# Fitting a nanobody to a squash proteinase inhibitor

The target is cysteine proteinase inhibitor 5-like, a protein from Cucurbita, the squashes and pumpkins. The sequence here may cover just one domain.

Target sequence: MKSYSTSLFLVLLLPILAIAQNENQVGSWKPIANVNDPQIQEIGKFAVKENNLESKNSLVYKRVVSGESQVVSGINYRLVIEVKDGSSDAQYQAVVLEKKWEHSKQLVSFTRLT

Starting nanobody: AVQLQASGGGFVQPGGSLRLSCAASGFTFSDFAMGWFRQAPGKEREFVSAIRGRGGRTYYADSVKGRFTISRDNSKNTVYLQMNSLRAEDTATYYCAAVRYFSRNSGVYQYWGQGTQVTVSS

Predicted complex (target, then binder):
Amino acid sequence: MKSYSTSLFLVLLLPILAIAQNENQVGSWKPIANVNDPQIQEIGKFAVKENNLESKNSLVYKRVVSGESQVVSGINYRLVIEVKDGSSDAQYQAVVLEKKWEHSKQLVSFTRLT
Amino acid sequence: AVQLQASGGGFVQPGGSLRLSCAASGFTFSDFAMGWFRQAPGKEREFVSAIRGRGGRTYYADSVKGRFTISRDNSKNTVYLQMNSLRAEDTATYYCAAVRYFSRNSGVYQYWGQGTQVTVSS
Repeated sequence: MKSYSTSLFLVLLLPILAIAQNENQVGSWKPIANVNDPQIQEIGKFAVKENNLESKNSLVYKRVVSGESQVVSGINYRLVIEVKDGSSDAQYQAVVLEKKWEHSKQLVSFTRLT
Repeated sequence: AVQLQASGGGFVQPGGSLRLSCAASGFTFSDFAMGWFRQAPGKEREFVSAIRGRGGRTYYADSVKGRFTISRDNSKNTVYLQMNSLRAEDTATYYCAAVRYFSRNSGVYQYWGQGTQVTVSS
């Protein structure tokens, strides 16, 4: 019995790991399983707050409807956020870049979906 | 086309003052936060100050707080940096930049001026 099969499995795994490592620098968008997670809610609230500071709107955060995350140099969150806009409900898509090691968030975009 | 034109740099003795201006065109100025960044030779570009479009809330790097004042005139599409009590370590090329949403991170700024030189020496 030769150890070739063990070495062959290790050789086959190296290209797969290399491909996975290359994709870890910029990942695909992946669904967020639990948008009610307090961390996701805080990102949604941050997005609405930052938009209000840079616009003439006074939107009131209600909830995160859905979202995706993407590994970059940090994490991009792409969230659908329900807000109150005066007397009406509205939905916006926000992109927020979070870098946890810097304790920083940056609103990247905030776009009405209606 | 978007243009940011920084001006007002020059030579000044320590303790002196300068006022930088940055005139903007090609975008809706009042919708953008405006920032000043600086870069000395051999150093990374660093955040100096920023001002939000709406409400005019201001932000400063710790190294300039109390000495520098950022302001904007939306009717003239211009942002200003009043620099008082200048020190040798303030010597750098100063850049104005624009971003839709306030940040201290130069990497997210969308539009950049060519810069103006500030030199503080005895």

Numbering runs sequentially along each chain, without an antibody scheme. The site on the target combines a helix (Glu50, Asn51, Leu53 and Glu54), a loop carrying Lys56, and a strand running from Gln106 to Phe110.

The starting nanobody meets the helix with its CDR2 loop, where Arg52 forms salt bridges with target Glu50 and Glu54. Its CDR3 loop spans helix and strand. Each round makes one or more replacements in the best design so far and is compared with that design. All structures and outcomes here are computed, not measured.

## Round 1

Q: What happens on changing binder arginine 54 to tryptophan?

A: Predicted binding is far weaker. Arg54 lies against target Glu54, Ser55 and Lys56, whereas the variant cannot be placed reliably on the target. A rigid double ring may fit the end of the helix less easily than a flexible chain.

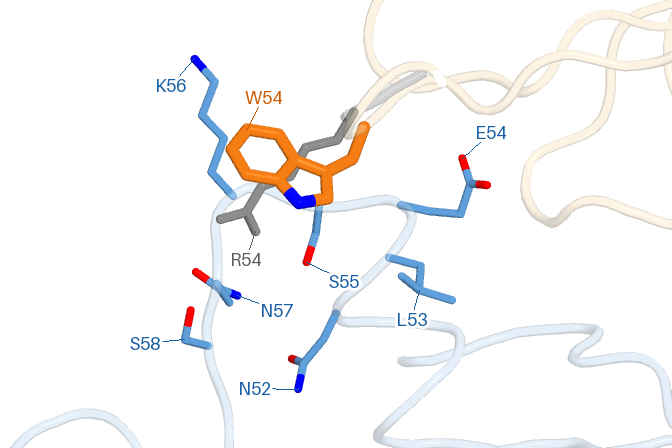
Binder arginine 54 (old side chain, gray) to tryptophan (new, orange), overlaid on the earlier pose beside target Glu54, Ser55 and Lys56 (blue). Only one of the repeated predictions is pictured each time, with dashes for its possible hydrogen bonds; the text goes by what most predictions agree on, which may be fewer bonds.

## Round 2

Q: How about binder arginine 54 to leucine, with phenylalanine 102 to histidine?

A: The pair comes out far behind in the prediction. Originally, Arg54 touches the target loop and Phe102 makes a backbone hydrogen bond to target Gln106. No dependable binding arrangement emerges afterward, and either replacement could be responsible.

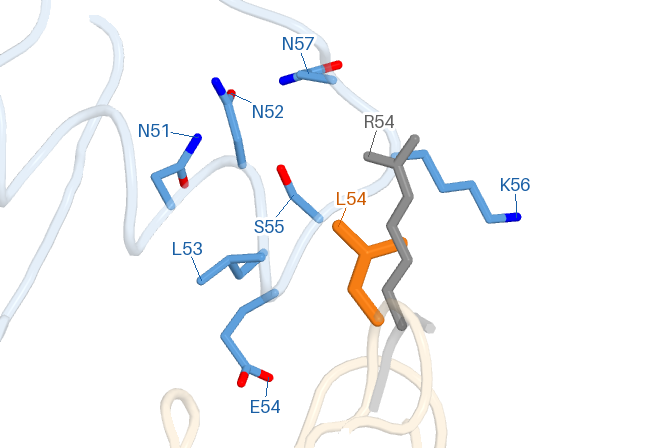
Binder arginine 54 to leucine, overlaid on the earlier pose near target Glu54 and Lys56.

## Round 3

Q: What follows from changing binder arginine 54 to asparagine and arginine 100 to tyrosine?

A: Predicted affinity is much lower. In the starting design, Arg100 hydrogen-bonds to the backbone of target Glu54, which Arg54 also touches. The variant's contacts are uncertain. Removing two positive charges near an acidic helix could be costly, though their effects cannot be separated.

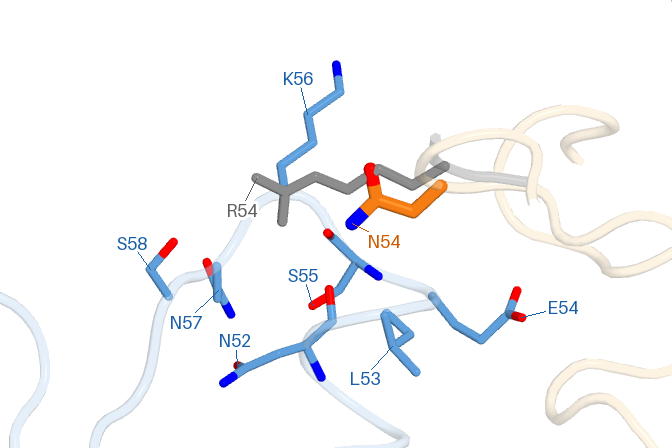
Binder arginine 54 to asparagine, superimposed on the earlier pose by target Glu54, Ser55 and Lys56.

## Round 4

Q: What about binder glycine 53 to alanine, together with arginine 54 to serine?

A: The modelled interface improves, and both replacements are carried forward. Ala53 keeps glycine's backbone hydrogen bond to target Glu54 and now also nestles against that residue. Ser54 still touches target Lys56, and trades arginine's other packing for a hydrogen bond to the backbone of target Leu53.

Elsewhere, binder Phe102 gains a backbone hydrogen bond to target Glu54, while binder Tyr101 stops packing against target Asn51. Small side chains may let CDR2 sit snugly at the helix end, but neither replacement can claim the credit alone.

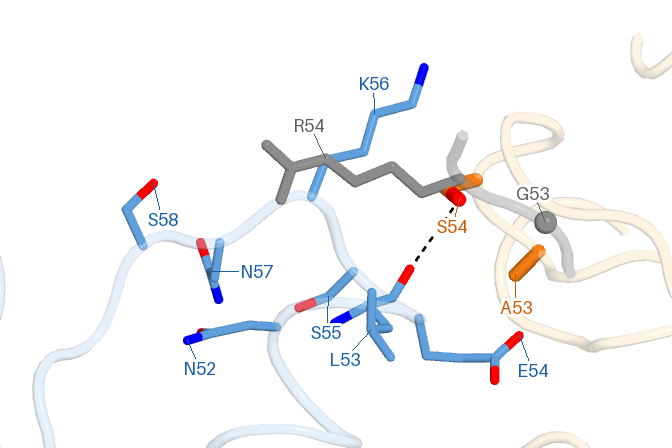
Binder glycine 53 to alanine and arginine 54 to serine, beside target Leu53, Glu54 and Lys56.

## Round 5

Q: What is the effect of binder arginine 100 to glycine?

A: This is a far poorer predicted binder, with no settled position on the target. Arg100 now only grazes target Glu54, so direct contacts do not explain the result. It may support the shape of CDR3 or supply useful charge.

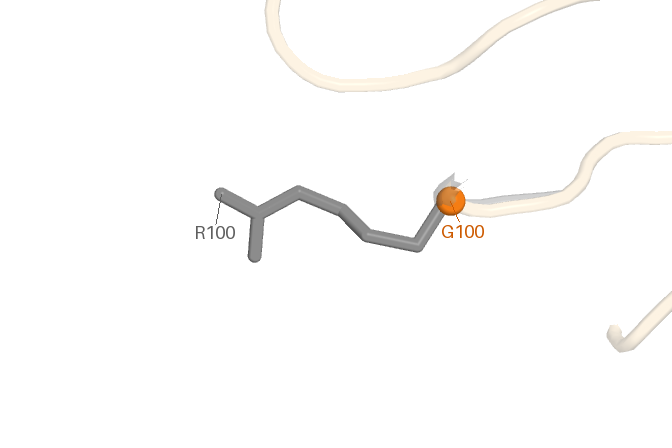
Binder arginine 100 to glycine, overlaid on the earlier pose, with no target residue close enough to draw.

## Round 6

Q: How does binder alanine 53 to histidine fare?

A: The modelled interface deteriorates sharply. Ala53 sits against target Glu54 and bonds to it through the backbone, while the histidine variant has no trustworthy placement. So close an approach probably leaves little room for a ring.

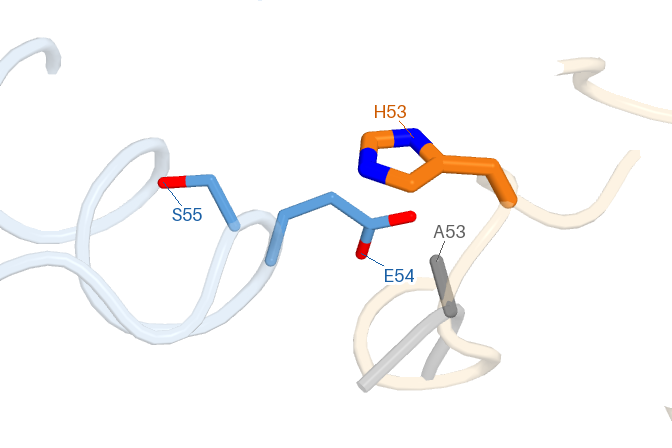
Binder alanine 53 to histidine, next to target Glu54 and Ser55.

## Round 7

Q: What does changing binder valine 108 to aspartate do?

A: Predicted affinity is far lower. The binder's valine rests against target Gln106, and with aspartate the complex becomes uncertain. A charged group is costly to shield from water, which may make it a poor substitute for a nonpolar contact.

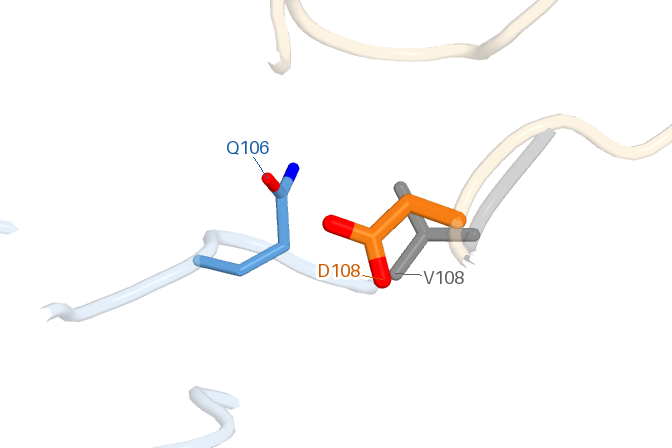
Binder valine 108 to aspartate, laid over the earlier pose beside target Gln106.

## Round 8

Q: And binder tyrosine 101 to valine?

A: Predicted binding becomes much weaker. Tyr101 reaches across target Glu54 and the strand from Leu107 to Phe110, with a backbone hydrogen bond to Gln106. The variant finds no convincing fit, plausibly because valine is too short to bridge helix and strand.

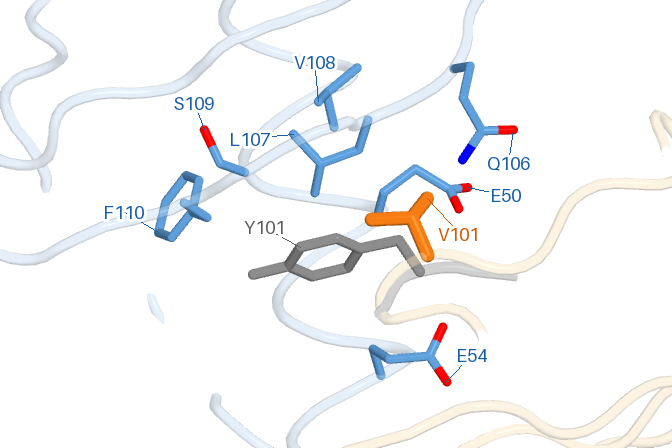
Binder tyrosine 101 to valine, overlaid on the earlier pose among target Glu54 and Gln106 to Phe110.

## Round 9

Q: In the binder's CDR1, what comes of alanine 33 to tyrosine?

A: It finishes far behind in the prediction. Ala33 only brushes target Glu54, and no reliable contacts can be assigned to the tyrosine. The much larger side chain may crowd the helix or the neighbouring binder loops.

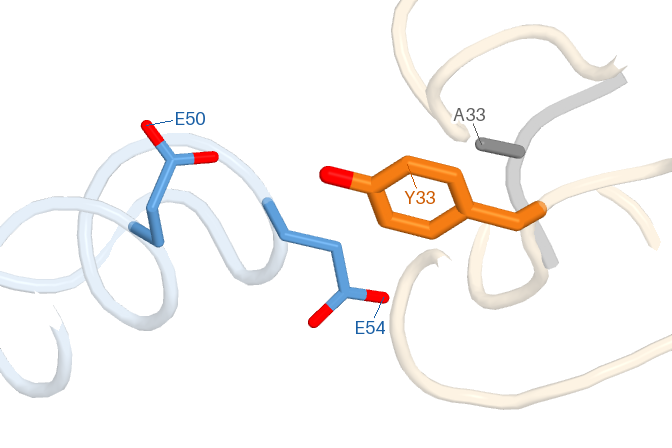
Binder alanine 33 to tyrosine, with target Glu50 and Glu54.

## Round 10

Q: Where does binder arginine 100 to tryptophan lead?

A: To much lower predicted affinity. Arginine's marginal contact with target Glu54 again explains little, and the variant's placement is unresolved. Since both glycine and tryptophan do badly, arginine's charge or hydrogen bonding may matter more than its size.

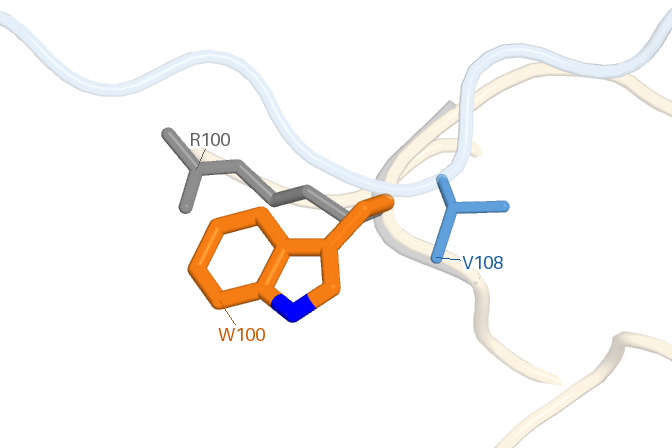
Binder arginine 100 to tryptophan, superimposed on the earlier pose near target Val108.

## Round 11

Q: What if binder alanine 33 to lysine accompanies serine 103 to tyrosine?

A: The result is a much poorer predicted binder. Beforehand, Ser103 hydrogen-bonds to target Gln106 and Ala33 hardly reaches target Glu54. Afterward, the nanobody has no clear position. Both replacements add bulk, so crowding at either is possible.

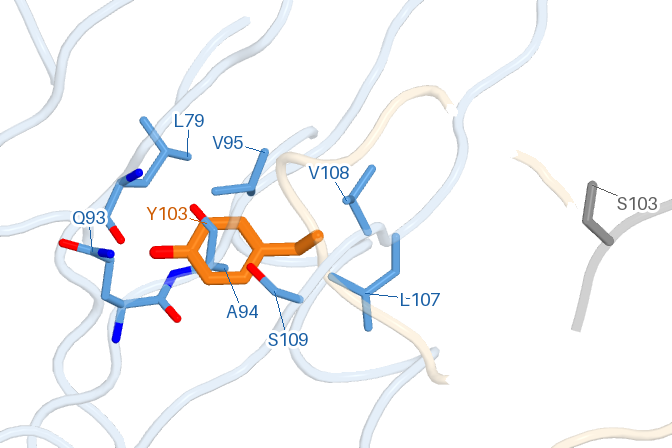
Binder serine 103 to tyrosine, overlaid on the earlier pose near target Val95, Leu107 and Val108.

## Round 12

Q: How does the design respond to binder tyrosine 101 to phenylalanine?

A: Predicted binding is far stronger, and Phe101 joins the best design so far. It retains tyrosine's packing against target Glu54 and Leu107 to Phe110, along with the backbone hydrogen bond to Gln106. Contact with target Asn51 also returns.

The only chemical difference is the loss of a hydroxyl. A buried hydroxyl needs a good hydrogen-bond partner to repay the cost of leaving water, so a plain ring may fill this space more comfortably.

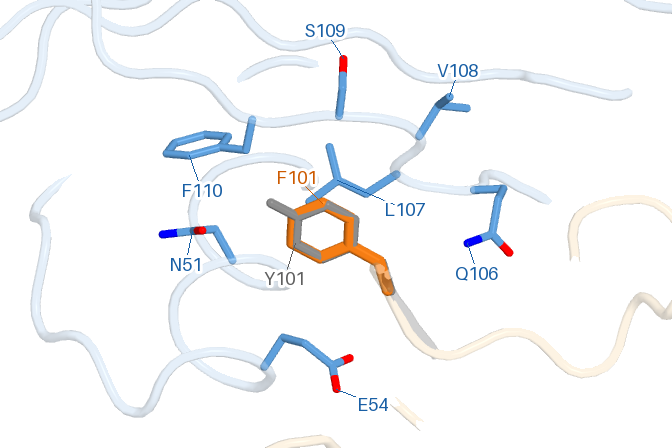
Binder tyrosine 101 to phenylalanine, among target Asn51, Glu54 and Gln106 to Phe110.

## Round 13

Q: With Phe101 in the binder, what does alanine 53 to histidine do now?

A: Once more, the modelled interface deteriorates greatly. Alanine's close fit against target Glu54 gives way to an uncertain complex. The difficulty seems local to position 53, since it appears with either aromatic residue at 101.

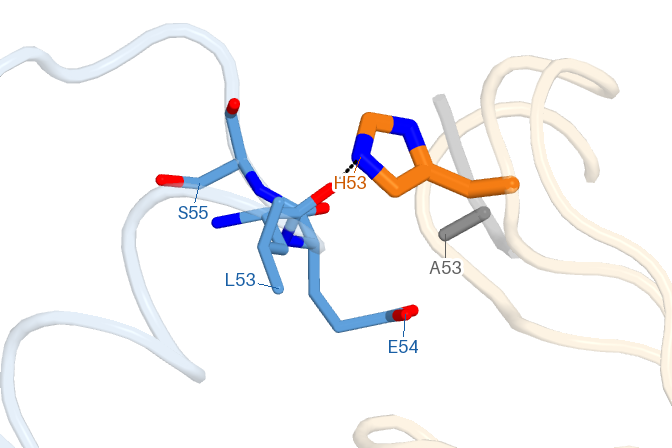
Binder alanine 53 to histidine, beside target Leu53, Glu54 and Ser55.

## Round 14

Q: What about binder alanine 53 to lysine?

A: Predicted affinity is lower, so alanine stays. Lys53 preserves the backbone hydrogen bond and packing with target Glu54, and also reaches target Ser55. However, binder Ser54 loses the hydrogen bonds it has by this stage with the backbone of target Glu54. Flexible lysine may be easier to accommodate than histidine while still displacing its neighbour.

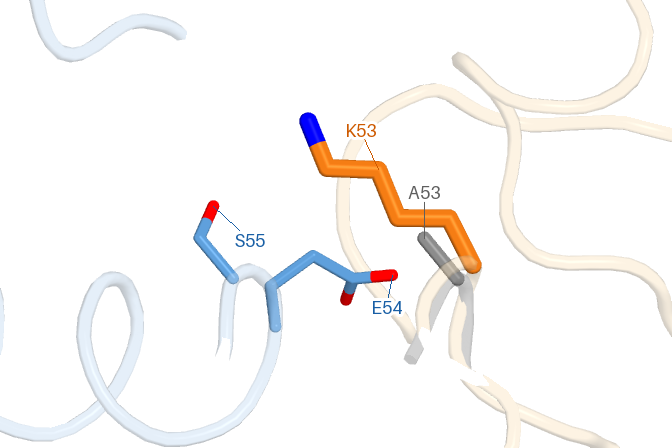
Binder alanine 53 to lysine, alongside target Glu54 and Ser55.

## Round 15

Q: What results from binder arginine 52 to lysine plus phenylalanine 101 to lysine?

A: Predicted binding is far weaker, and no credible arrangement emerges. Lysine keeps the charge of Arg52 but lacks the broad, forked group that pairs with target Glu50 and Glu54. At 101, it puts a charge where a ring lay between helix and strand. Either could account for the loss.

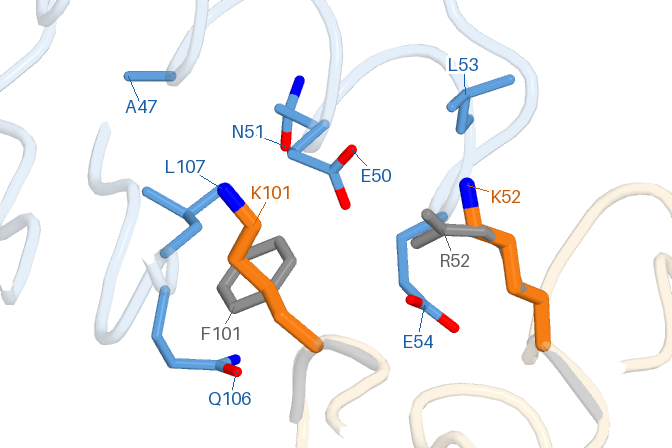
Binder arginine 52 and phenylalanine 101 to lysine, overlaid on the earlier pose near target Glu50, Glu54 and Leu107.

## Round 16

Q: How do binder phenylalanine 101 to isoleucine and serine 103 to proline fare together?

A: They come out far behind in the prediction, with the new contacts undetermined. Isoleucine is nonpolar but lacks the flat face that Phe101 lays against the target strand. Proline removes the hydroxyl of Ser103, a hydrogen-bond partner of target Gln106, and restricts the backbone. Both may contribute.

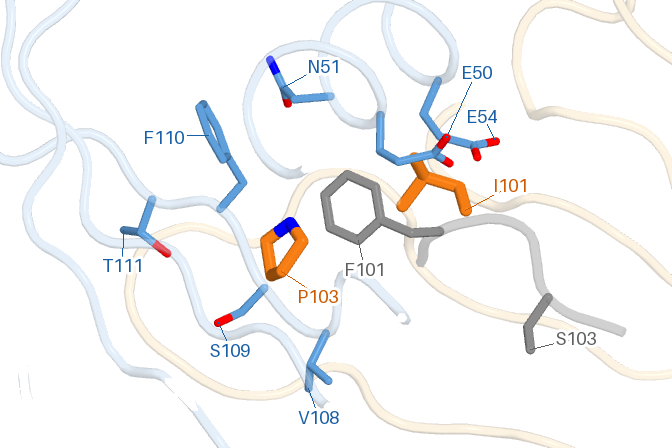
Binder phenylalanine 101 to isoleucine and serine 103 to proline, laid over the earlier pose near target Glu54 and Val108 to Phe110.

## Round 17

Q: What happens with binder serine 54 to threonine and arginine 100 to glutamate?

A: Predicted affinity is much lower, and the binding geometry is unclear. Threonine's extra methyl could disturb the hydrogen bonds between Ser54 and the backbone of target Glu54. Glutamate reverses the charge at 100, near that same acidic residue. Given that position's earlier sensitivity, threonine cannot be judged separately.

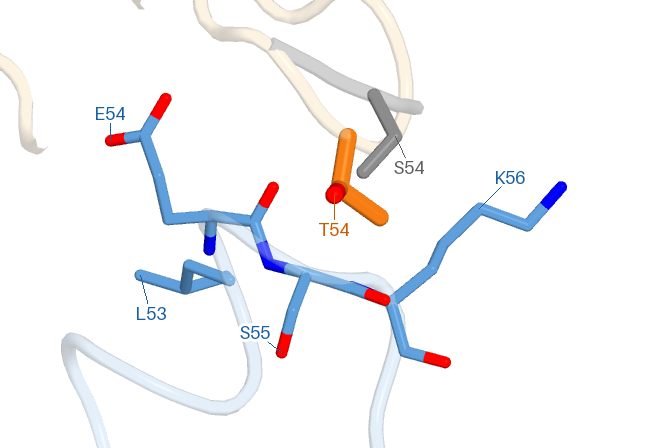
Binder serine 54 to threonine, superimposed on the earlier pose beside target Leu53 to Lys56.

## Round 18

Q: What is the effect of binder glycine 56 to leucine?

A: This is a better predicted binder, and the replacement is kept. Glycine has no consistent contact with the target, whereas Leu56 leans against target Lys56. Binder Ser54 also shifts its side-chain hydrogen bond from the backbone of target Glu54 to that of Leu53. Lysine has a long nonpolar stem beneath its charged tip, which probably gives leucine a suitable surface.

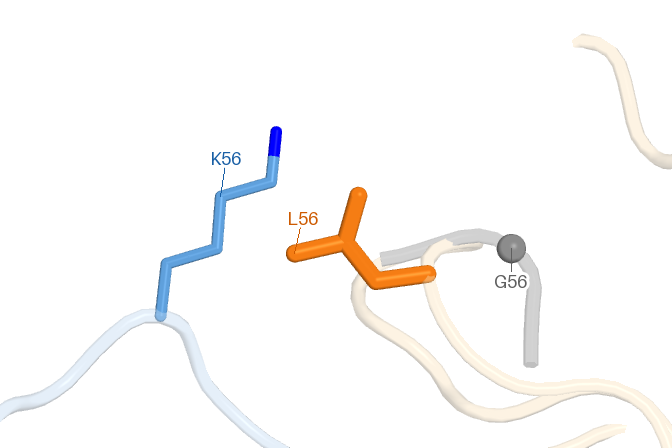
Binder glycine 56 to leucine, next to target Lys56.

## Round 19

Q: How does binder serine 54 to tyrosine compare?

A: The modelled interface deteriorates severely, so serine stays. Tyr54 lies along target Glu54, Ser55 and Lys56 but lacks serine's hydrogen bonds to the target backbone. Binder Ala53 also loses its packing against target Glu54, as does binder Leu56 against target Lys56. The ring appears to pry CDR2 out of its close fit, consistent with the result for tryptophan.

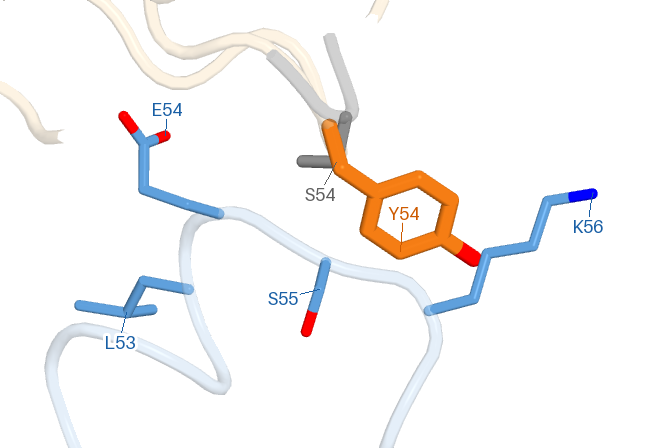
Binder serine 54 to tyrosine, beside target Leu53, Glu54, Ser55 and Lys56.

## The best design overall

The design from round 18 ranks highest, with a confidently modelled interface and far stronger predicted binding than the start. It carries glycine 53 to alanine, arginine 54 to serine, glycine 56 to leucine and tyrosine 101 to phenylalanine.

Final nanobody: AVQLQASGGGFVQPGGSLRLSCAASGFTFSDFAMGWFRQAPGKEREFVSAIRASGLRTYYADSVKGRFTISRDNSKNTVYLQMNSLRAEDTATYYCAAVRFFSRNSGVYQYWGQGTQVTVSS

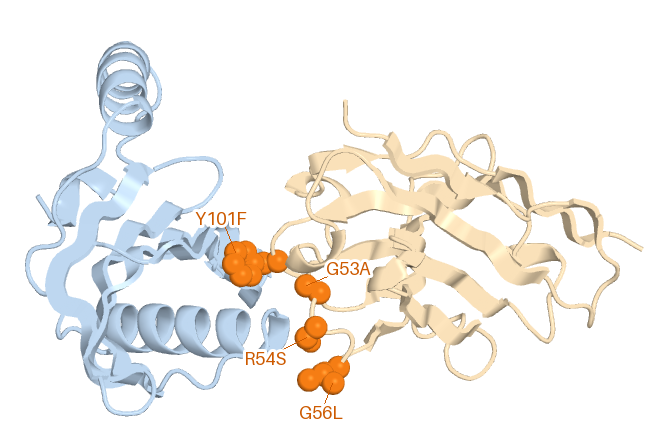
The whole final complex, with the target pale blue, the binder pale orange and side chains that differ from the start as orange spheres.

## What this target wants from a binder

At the helix, the predictions favor a close fit around target Glu54. Binder Arg52 supplies salt bridges to it and to target Glu50, while binder Arg57 rests on target Leu53. Small residues suit binder positions 53 and 54: alanine for packing, and serine for hydrogen bonds to the target backbone. A nonpolar leucine at binder position 56 extends the interface to target Lys56.

At the strand, they favor a plain aromatic ring at binder position 101, bridging to the helix. The backbone of binder Phe102 links target Glu54 and Gln106, and the small, polar Ser103 of the binder also bonds to Gln106. The binder's Arg100, Ala33 and Val108 are worth keeping despite their limited contacts.

The predictions argue against histidine or lysine at binder position 53, large rings at 33 or 54, loss of arginine at 100, loss of the ring at 101, and an acidic side chain at 108.